User: The target is a TfoX N-terminal domain-containing protein. What site does my 87-residue minibinder cover?

Target sequence: MKIPHPEKESMDFFQSLVPEDTRVTVRPMFGNISAFVNGNMFFGLFGNDLFLRLSDEDRKGLLRNKGASVLEPMKGRPMKDYVVVPKAWRDRPETVSSWITKALEWSSKLPPKKTKK

Starting binder: SMTLEEKVKKLEEMMEKDIEDYKKEFPGNELAEIKLEVYKKLLEVIKDPKFLENKELALEVLEEVYEMTEDKDIKALAKDMIDELKN

Predicted complex (target, then binder):
Amino acid sequence: MKIPHPEKESMDFFQSLVPEDTRVTVRPMFGNISAFVNGNMFFGLFGNDLFLRLSDEDRKGLLRNKGASVLEPMKGRPMKDYVVVPKAWRDRPETVSSWITKALEWSSKLPPKKTKK
Amino acid sequence: SMTLEEKVKKLEEMMEKDIEDYKKEFPGNELAEIKLEVYKKLLEVIKDPKFLENKELALEVLEEVYEMTEDKDIKALAKDMIDELKN
Repeated sequence: MKIPHPEKESMDFFQSLVPEDTRVTVRPMFGNISAFVNGNMFFGLFGNDLFLRLSDEDRKGLLRNKGASVLEPMKGRPMKDYVVVPKAWRDRPETVSSWITKALEWSSKLPPKKTKK
Repeated sequence: SMTLEEKVKKLEEMMEKDIEDYKKEFPGNELAEIKLEVYKKLLEVIKDPKFLENKELALEVLEEVYEMTEDKDIKALAKDMIDELKN
């Protein structure tokens, strides 16, 4: 079984949208890349798909947009809180940025996660 | 000076440690767990005594290890083995 890997354009787009916030760290994840706040993933790439972790209300709001979907990294294993943004939003980076801000603020309120030793 | 068979054993050991390190970095992350499952399956194939007998499968597995790992030493060994198999 293979994991989809991002193309350079997707990687560049992801990087251009990472918030300039000292609480945010970016970490590679076995061939993909994600952004974290207090150890909680809130924004990332899965292959060429950009995804966000959102509150229940914001998740439902984003899903009303044509082309949005629940992140499903493997068939039959959807990740409930995570939404893939519409592909068409590649042409509207400010729209994606506004949703990333929502994701960051929501995840910043979650209990911290720590790396185990 | 290492044989390809010796490189396979070294790769196995390095991937075991890579797995242990990865578990510590992303506690409770479902996406990370799914990716780890895939990486562990690659290791299972590499551990098969017949791994090198199917050149095409071996190349596919090594290429995926190369793409997945963040460990520079594993990337270098996987690339070396890929180049050796292609020659």

Model: The site has a hydrophobic center, formed by target strand residues M29, F36, M41, F46 and F51 and loop residues I3, F30, P73, M74 and M79. Basic target residues, including K2, R27 and R77, border it. The binder lays helix 2 across this surface, with helices 1 and 3 and the loops adding contacts. All structures and effects here are computed predictions, unconfirmed by experiment.

User: What happens with L to N at position 42 and E to K at position 67 of the binder?

Model: Predicted affinity rises, and this mutant becomes the parent sequence. In helix 2, L42 has no stable contact, whereas N42 hydrogen bonds to the backbone of target M1. Position 67, in helix 3, rests against target H5 either way. The new bond is a plausible cause, but neither mutation is tested alone.

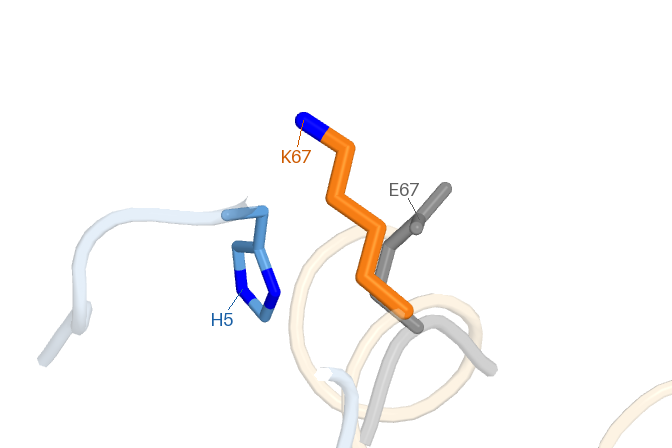
E to K at position 67 beside target H5, with the old side chain gray, the new one orange and target residues blue. The close-ups each come from a single predicted structure, whose polar contacts are dashed; the discussion ignores those that don't recur across predictions.

User: And I to K at position 34, E to K at position 37 and K to R at position 67?

Model: Predicted affinity falls sharply. Binder K34 still meets target P73 and M74, but position 37 loses its salt bridge to target R77, and binder R67 sits near target K2. Added positive charge probably suits these basic edges poorly.

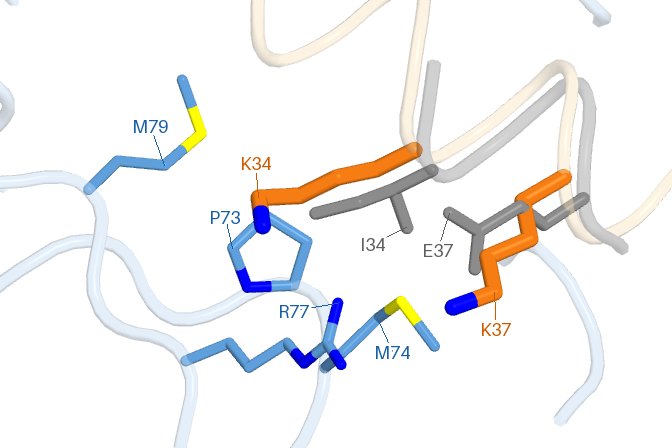
I to K at position 34 and E to K at position 37, with target P73, M74, R77 and M79.

User: What about Y to K at position 22 and F to W at position 26?

Model: The pair is predicted to be neutral, so the parent sequence stays. In helix 1, lysine keeps tyrosine's contact with target F30. In the following loop, tryptophan covers target R27, M29 and F36 as phenylalanine does, suggesting that either ring fits.

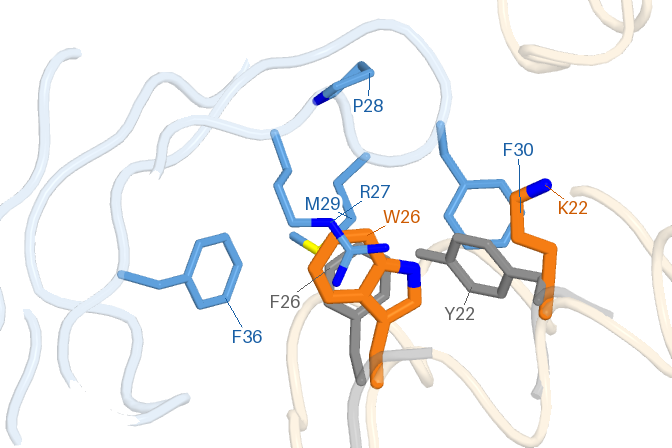
Y to K at position 22 and F to W at position 26, with target R27, M29, F30 and F36.

User: Y to I at position 39, with M to Y at position 68?

Model: This is predicted to impair binding. Both positions still touch target F30, and the backbone bond from position 68 to target G31 survives. However, binder L36 loses target F30 and binder N42 loses its bond to target M1, so the new shapes may shift helix 2.

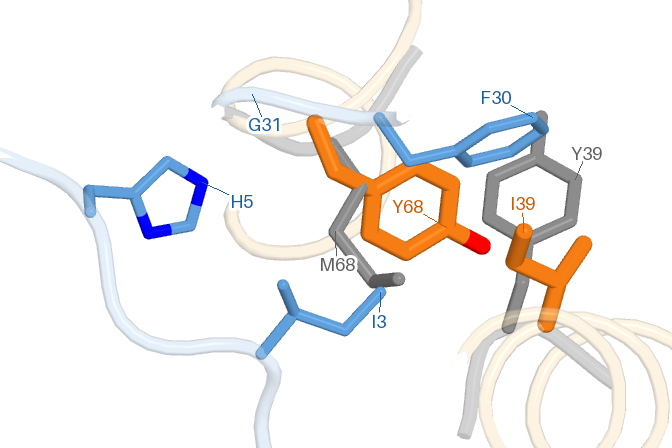
Y to I at position 39 and M to Y at position 68, with target I3, H5, F30 and G31.

User: D to N at position 18 and I to M at position 34?

Model: Predicted affinity is essentially unchanged, and neither is kept. Position 18 only grazes target F30, while methionine, also nonpolar, preserves isoleucine's contacts with target P73, M74 and R77.

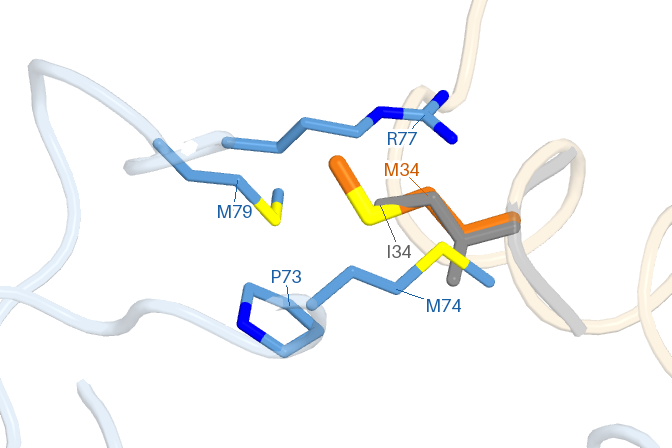
I to M at position 34, with target P73, M74, R77 and M79.

User: How about F to G at position 26, and E to M at positions 37 and 70?

Model: The mutant is predicted to be strongly deleterious. Glycine removes the ring lying against target R27, M29 and F36. The methionines make nonpolar contacts, but position 37 gives up its salt bridge to target R77, and position 70 its hydrogen bond to the backbone of target G31. Any of these losses could contribute.

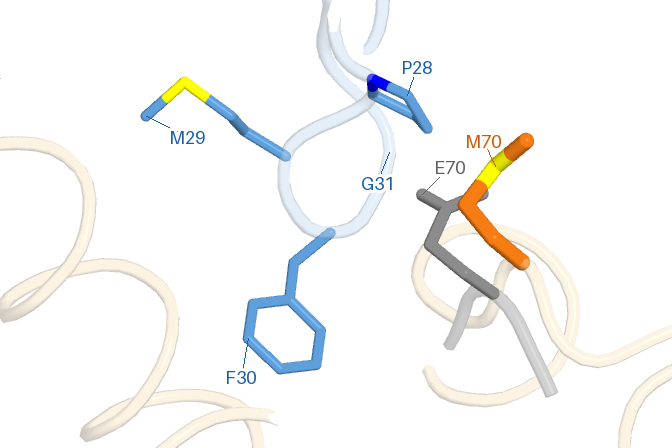
E to M at position 70, with target P28, M29, F30 and G31.

User: L to Y at position 31, I to V at position 34 and E to Y at position 64?

Model: Predicted affinity falls steeply. Binder Y31 stays among target M41, F46 and F51 and adds a hydrogen bond to the backbone of target L45, though it may crowd this pocket. The smaller V34 no longer reaches target R77, and binder Y64 loses glutamate's hydrogen bonds to target H5 and the I3 backbone.

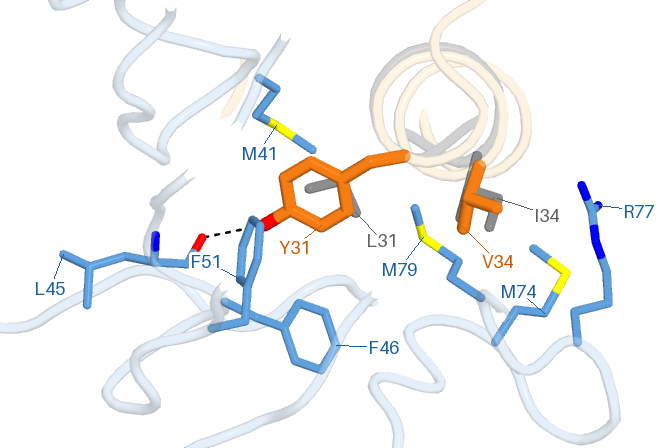
L to Y at position 31 and I to V at position 34, with target M41, L45, F46, F51 and M74.

User: N to L at position 29, A to S at position 32 and E to L at position 37?

Model: These are predicted to impair binding severely. In the parent sequence, N29 touches target M41, A32 skims target M29 and E37 pairs with target R77. Leucine cannot form that salt bridge, but the mutant has no reliable modelled placement, so its contacts are unknown.

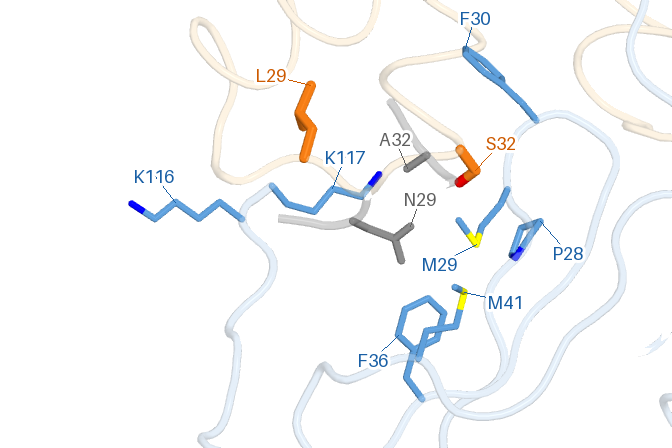
N to L at position 29 and A to S at position 32, overlaid on the parent's pose near target M29, F36 and M41.

User: What of N to E at position 29, I to W at position 34 and E to R at position 37?

Model: Predicted affinity falls. Binder E29 gains hydrogen bonds to target Y82 and the M41 backbone, plus a salt bridge to target K113, while binder W34 reaches target I3 and F46. Reversing the charge at position 37 removes the pairing with target R77 and may outweigh those gains.

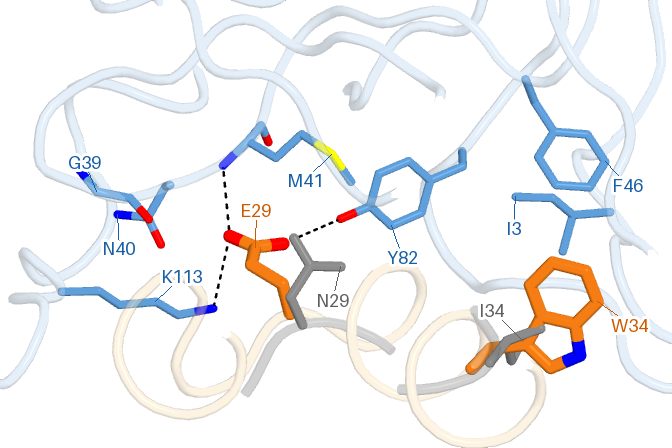
N to E at position 29 and I to W at position 34, with target I3, M41, F46, Y82 and K113.

User: G to Y at position 28, Y to E at position 39 and E to N at position 60?

Model: The combination is predicted to be highly deleterious. Its modelled position is too uncertain to give contacts. In the parent sequence, G28 bonds through its backbone to target K113, Y39 lies against target F30, and E60 brushes target K2. Losing a flexible loop glycine or placing charge beside a phenylalanine could each be costly.

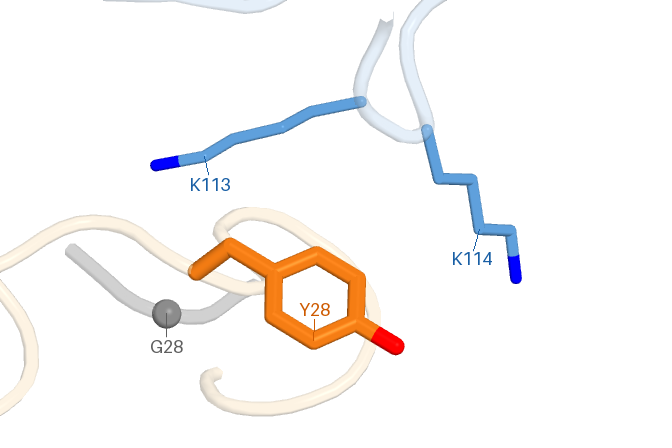
G to Y at position 28, with target K113 and K114.

User: K to E at position 24, F to W at position 26 and K to M at position 35?

Model: This mutant is predicted to improve binding and becomes the parent sequence. In helix 2, M35 loses lysine's hydrogen bond to the target M29 backbone but still fits among target I3, M29, F30, N32 and F46. It plausibly avoids burying a charge in this mostly nonpolar pocket. Binder W26 keeps the old ring's contacts, and E24 loses a backbone bond to target K116. The individual contributions are not isolated.

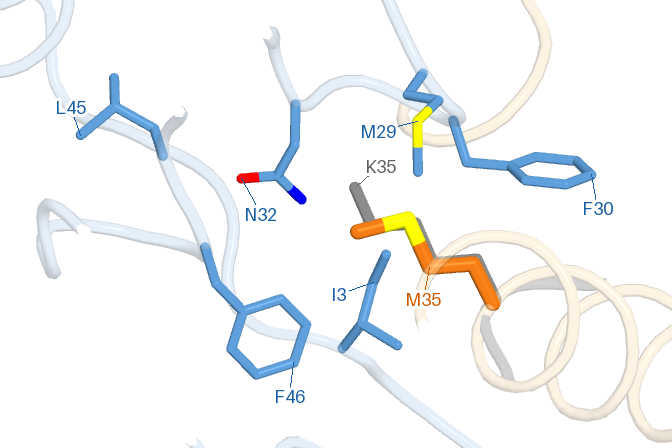
K to M at position 35, with target I3, M29, F30, N32 and F46.

User: E to A at position 24, A to G at position 32 and V to L at position 38?

Model: Predicted affinity falls. Positions 24 and 32 make only marginal contact before and after. Binder L38 keeps target M1 and I3 but loses K2. Leucine may fit less well, and glycine may destabilize helix 2.

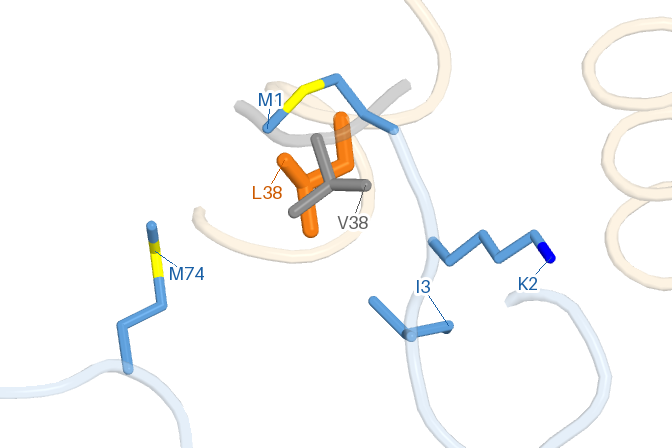
V to L at position 38, with target M1, K2, I3 and M74.

User: And E to D at position 25, I to M at position 34 and E to P at position 37?

Model: They are predicted to be deleterious. Position 25 switches its salt bridge from target R27 to K116, and binder M34 retains isoleucine's contacts. Proline is a likely culprit, since it removes the bridge to target R77 and tends to disrupt helices.

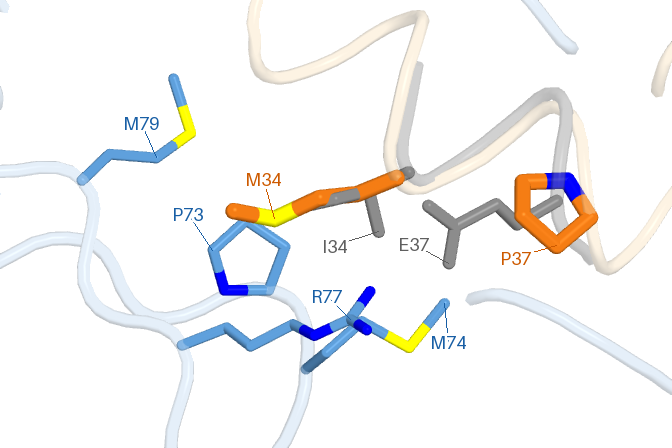
I to M at position 34 and E to P at position 37, with target P73, M74, R77 and M79.

User: V to F at position 38, with Y to A at position 39?

Model: There is a large fall in predicted affinity. Binder F38 keeps valine's partners and also reaches target M74, but binder A39 scarcely meets target F30. Lost aromatic packing, excess bulk at position 38, or both could be responsible.

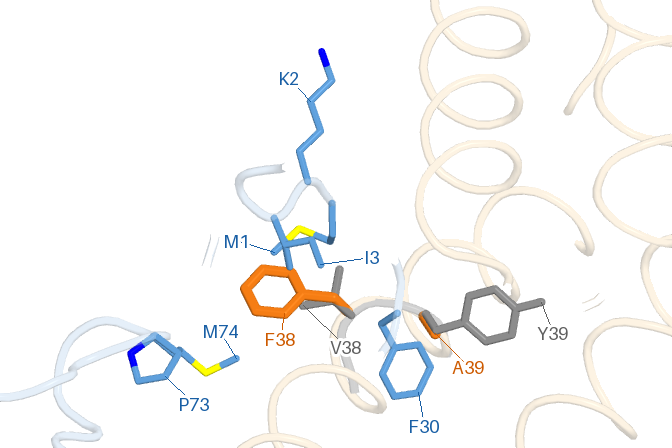
V to F at position 38 and Y to A at position 39, with target M1, I3, F30 and M74.

User: I to W at position 34 and L to Y at position 36?

Model: This is predicted to be neutral, leaving the parent sequence in place. Binder Y36 touches target F30 as leucine does, and binder W34 trades target R77 for I3 and F46. The salt bridge from binder E37 also disappears, so it seems dispensable here, perhaps because the new packing compensates.

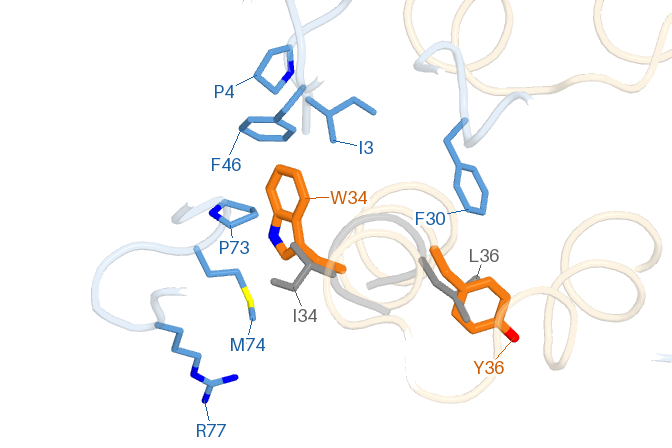
I to W at position 34 and L to Y at position 36, with target I3, F30, F46 and R77.

User: M to Y at positions 35 and 68, plus V to D at position 38?

Model: These are predicted to impair binding greatly. Binder Y35 and Y68 gain hydrogen bonds to target N32 and the I3 backbone, respectively, but position 68 loses its backbone bond to target G31. Binder D38 puts charge against target M1 and I3. Binder L31, I34 and L36 each lose some packing, suggesting a poorer fit along helix 2.

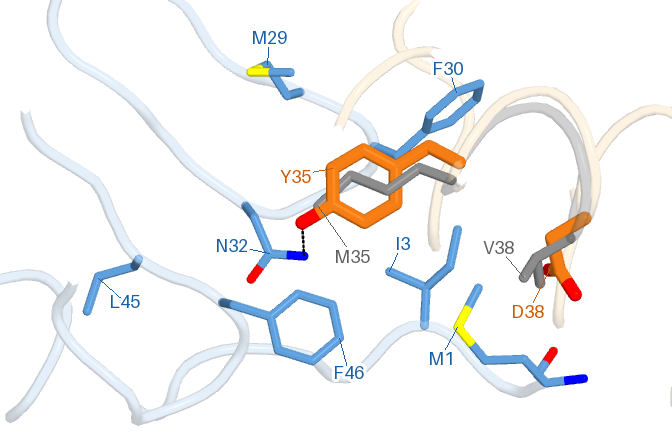
M to Y at position 35 and V to D at position 38, with target M1, I3, N32 and F46.

User: What about M to R at position 35, L to Y at position 36 and E to L at position 60?

Model: Predicted affinity falls markedly. Binder R35 bonds to the backbones of target M29 and F30, but loses target F46 and returns charge to the pocket, probably at a cost. Binder Y36 makes no lasting contact, and L60 forfeits the parent sequence's salt bridge to target K2.

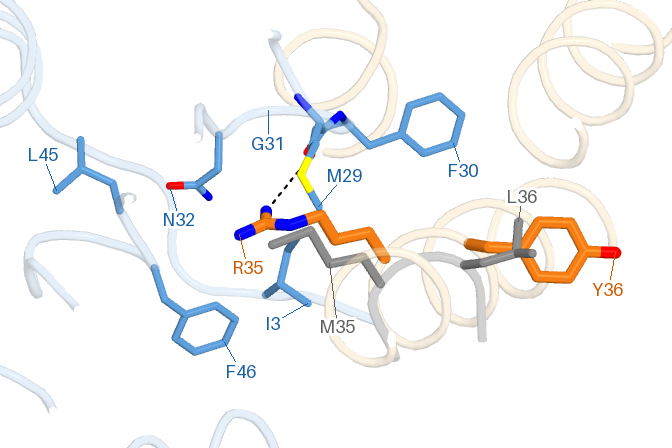
M to R at position 35 and L to Y at position 36, with target M29, F30, N32 and F46.

User: E to Q at position 24, E to D at position 60 and E to W at position 64?

Model: The mutant is predicted to be strongly deleterious. Binder Q24 rests on target K116, and binder D60 preserves the bridge to target K2. Tryptophan loses the hydrogen bonds to target H5 and the I3 backbone, as tyrosine does at position 64, which suggests that they matter.

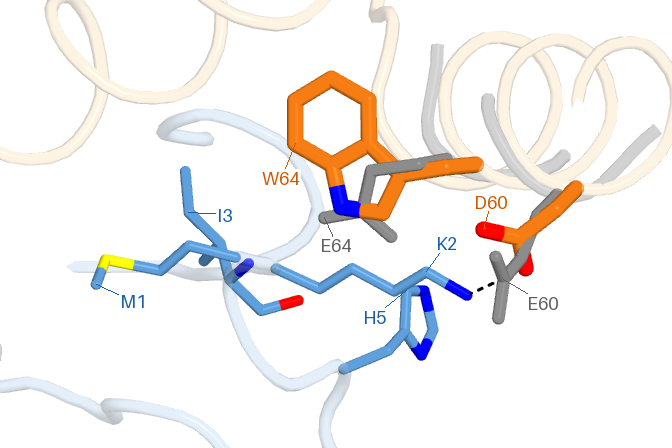
E to D at position 60 and E to W at position 64, with target M1, K2, I3 and H5.

User: E to Y at position 30 and V to N at position 38?

Model: Predicted affinity falls a long way. Binder Y30 keeps target M79 and hydrogen bonds to target R77, while binder I34 and E37 lose that arginine. Polar binder N38 retains only target I3. Tyrosine may divert the arginine, and asparagine may replace valine's nonpolar surface poorly.

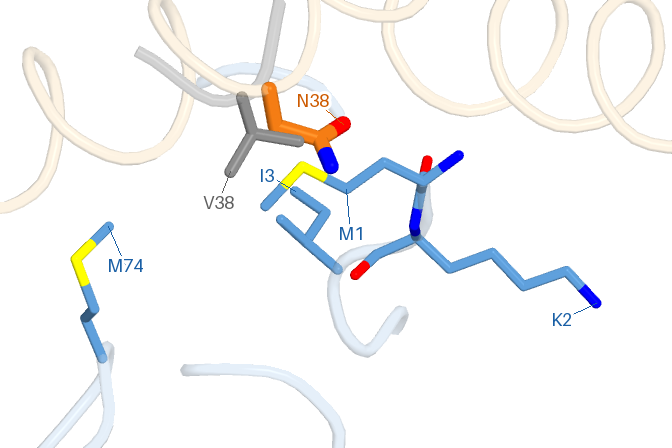
V to N at position 38, with target M1, K2, I3 and M74.

User: Which design is best overall?

Model: The current parent sequence, with a confidently modelled interface and predicted affinity far above the start. It carries K to E at position 24, F to W at position 26, K to M at position 35, L to N at position 42 and E to K at position 67.

Final binder: SMTLEEKVKKLEEMMEKDIEDYKEEWPGNELAEIMLEVYKKNLEVIKDPKFLENKELALEVLEEVYKMTEDKDIKALAKDMIDELKN

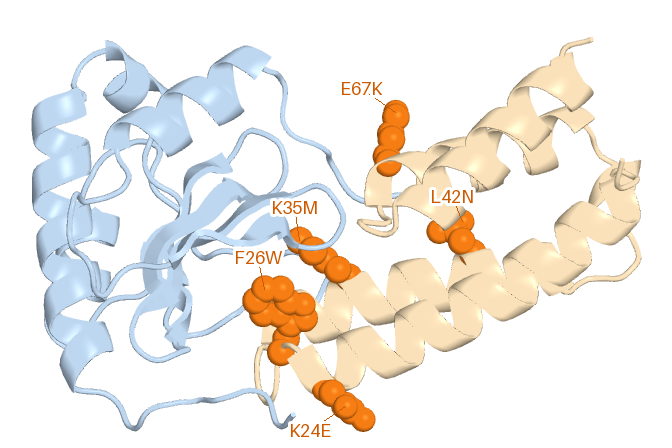
The final complex, with the target pale blue, the binder pale orange and side chains that differ from the start as orange spheres.

User: What does this target want from a binder?

Model: The predictions favor a nonpolar center on helix 2, although the grouped mutations make each position's preference an inference. Binder L31 sits against target M41, F46 and F51, uncharged M35 against target M29, F30 and F46, and compact V38 against the target's N terminus. Aromatic residues flank them: phenylalanine or tryptophan at position 26, and tyrosine at position 39 beside target F30. Position 34 is more forgiving, accepting isoleucine, methionine or tryptophan.

Around the edge, the predictions favor polar and acidic partners: binder E37 for target R77, E60 for target K2, E64 for target H5 and the I3 backbone, and N42 for the target M1 backbone. Binder M68 and E70 hold the backbone of target G31.

They disfavor charge at position 35, polar or larger residues at position 38, aromatics at position 64, loss of the rings at positions 26 and 39, and positive charge or proline at position 37. Extra hydrogen bonds do not reliably raise predicted affinity when the surrounding packing or charge pairing suffers.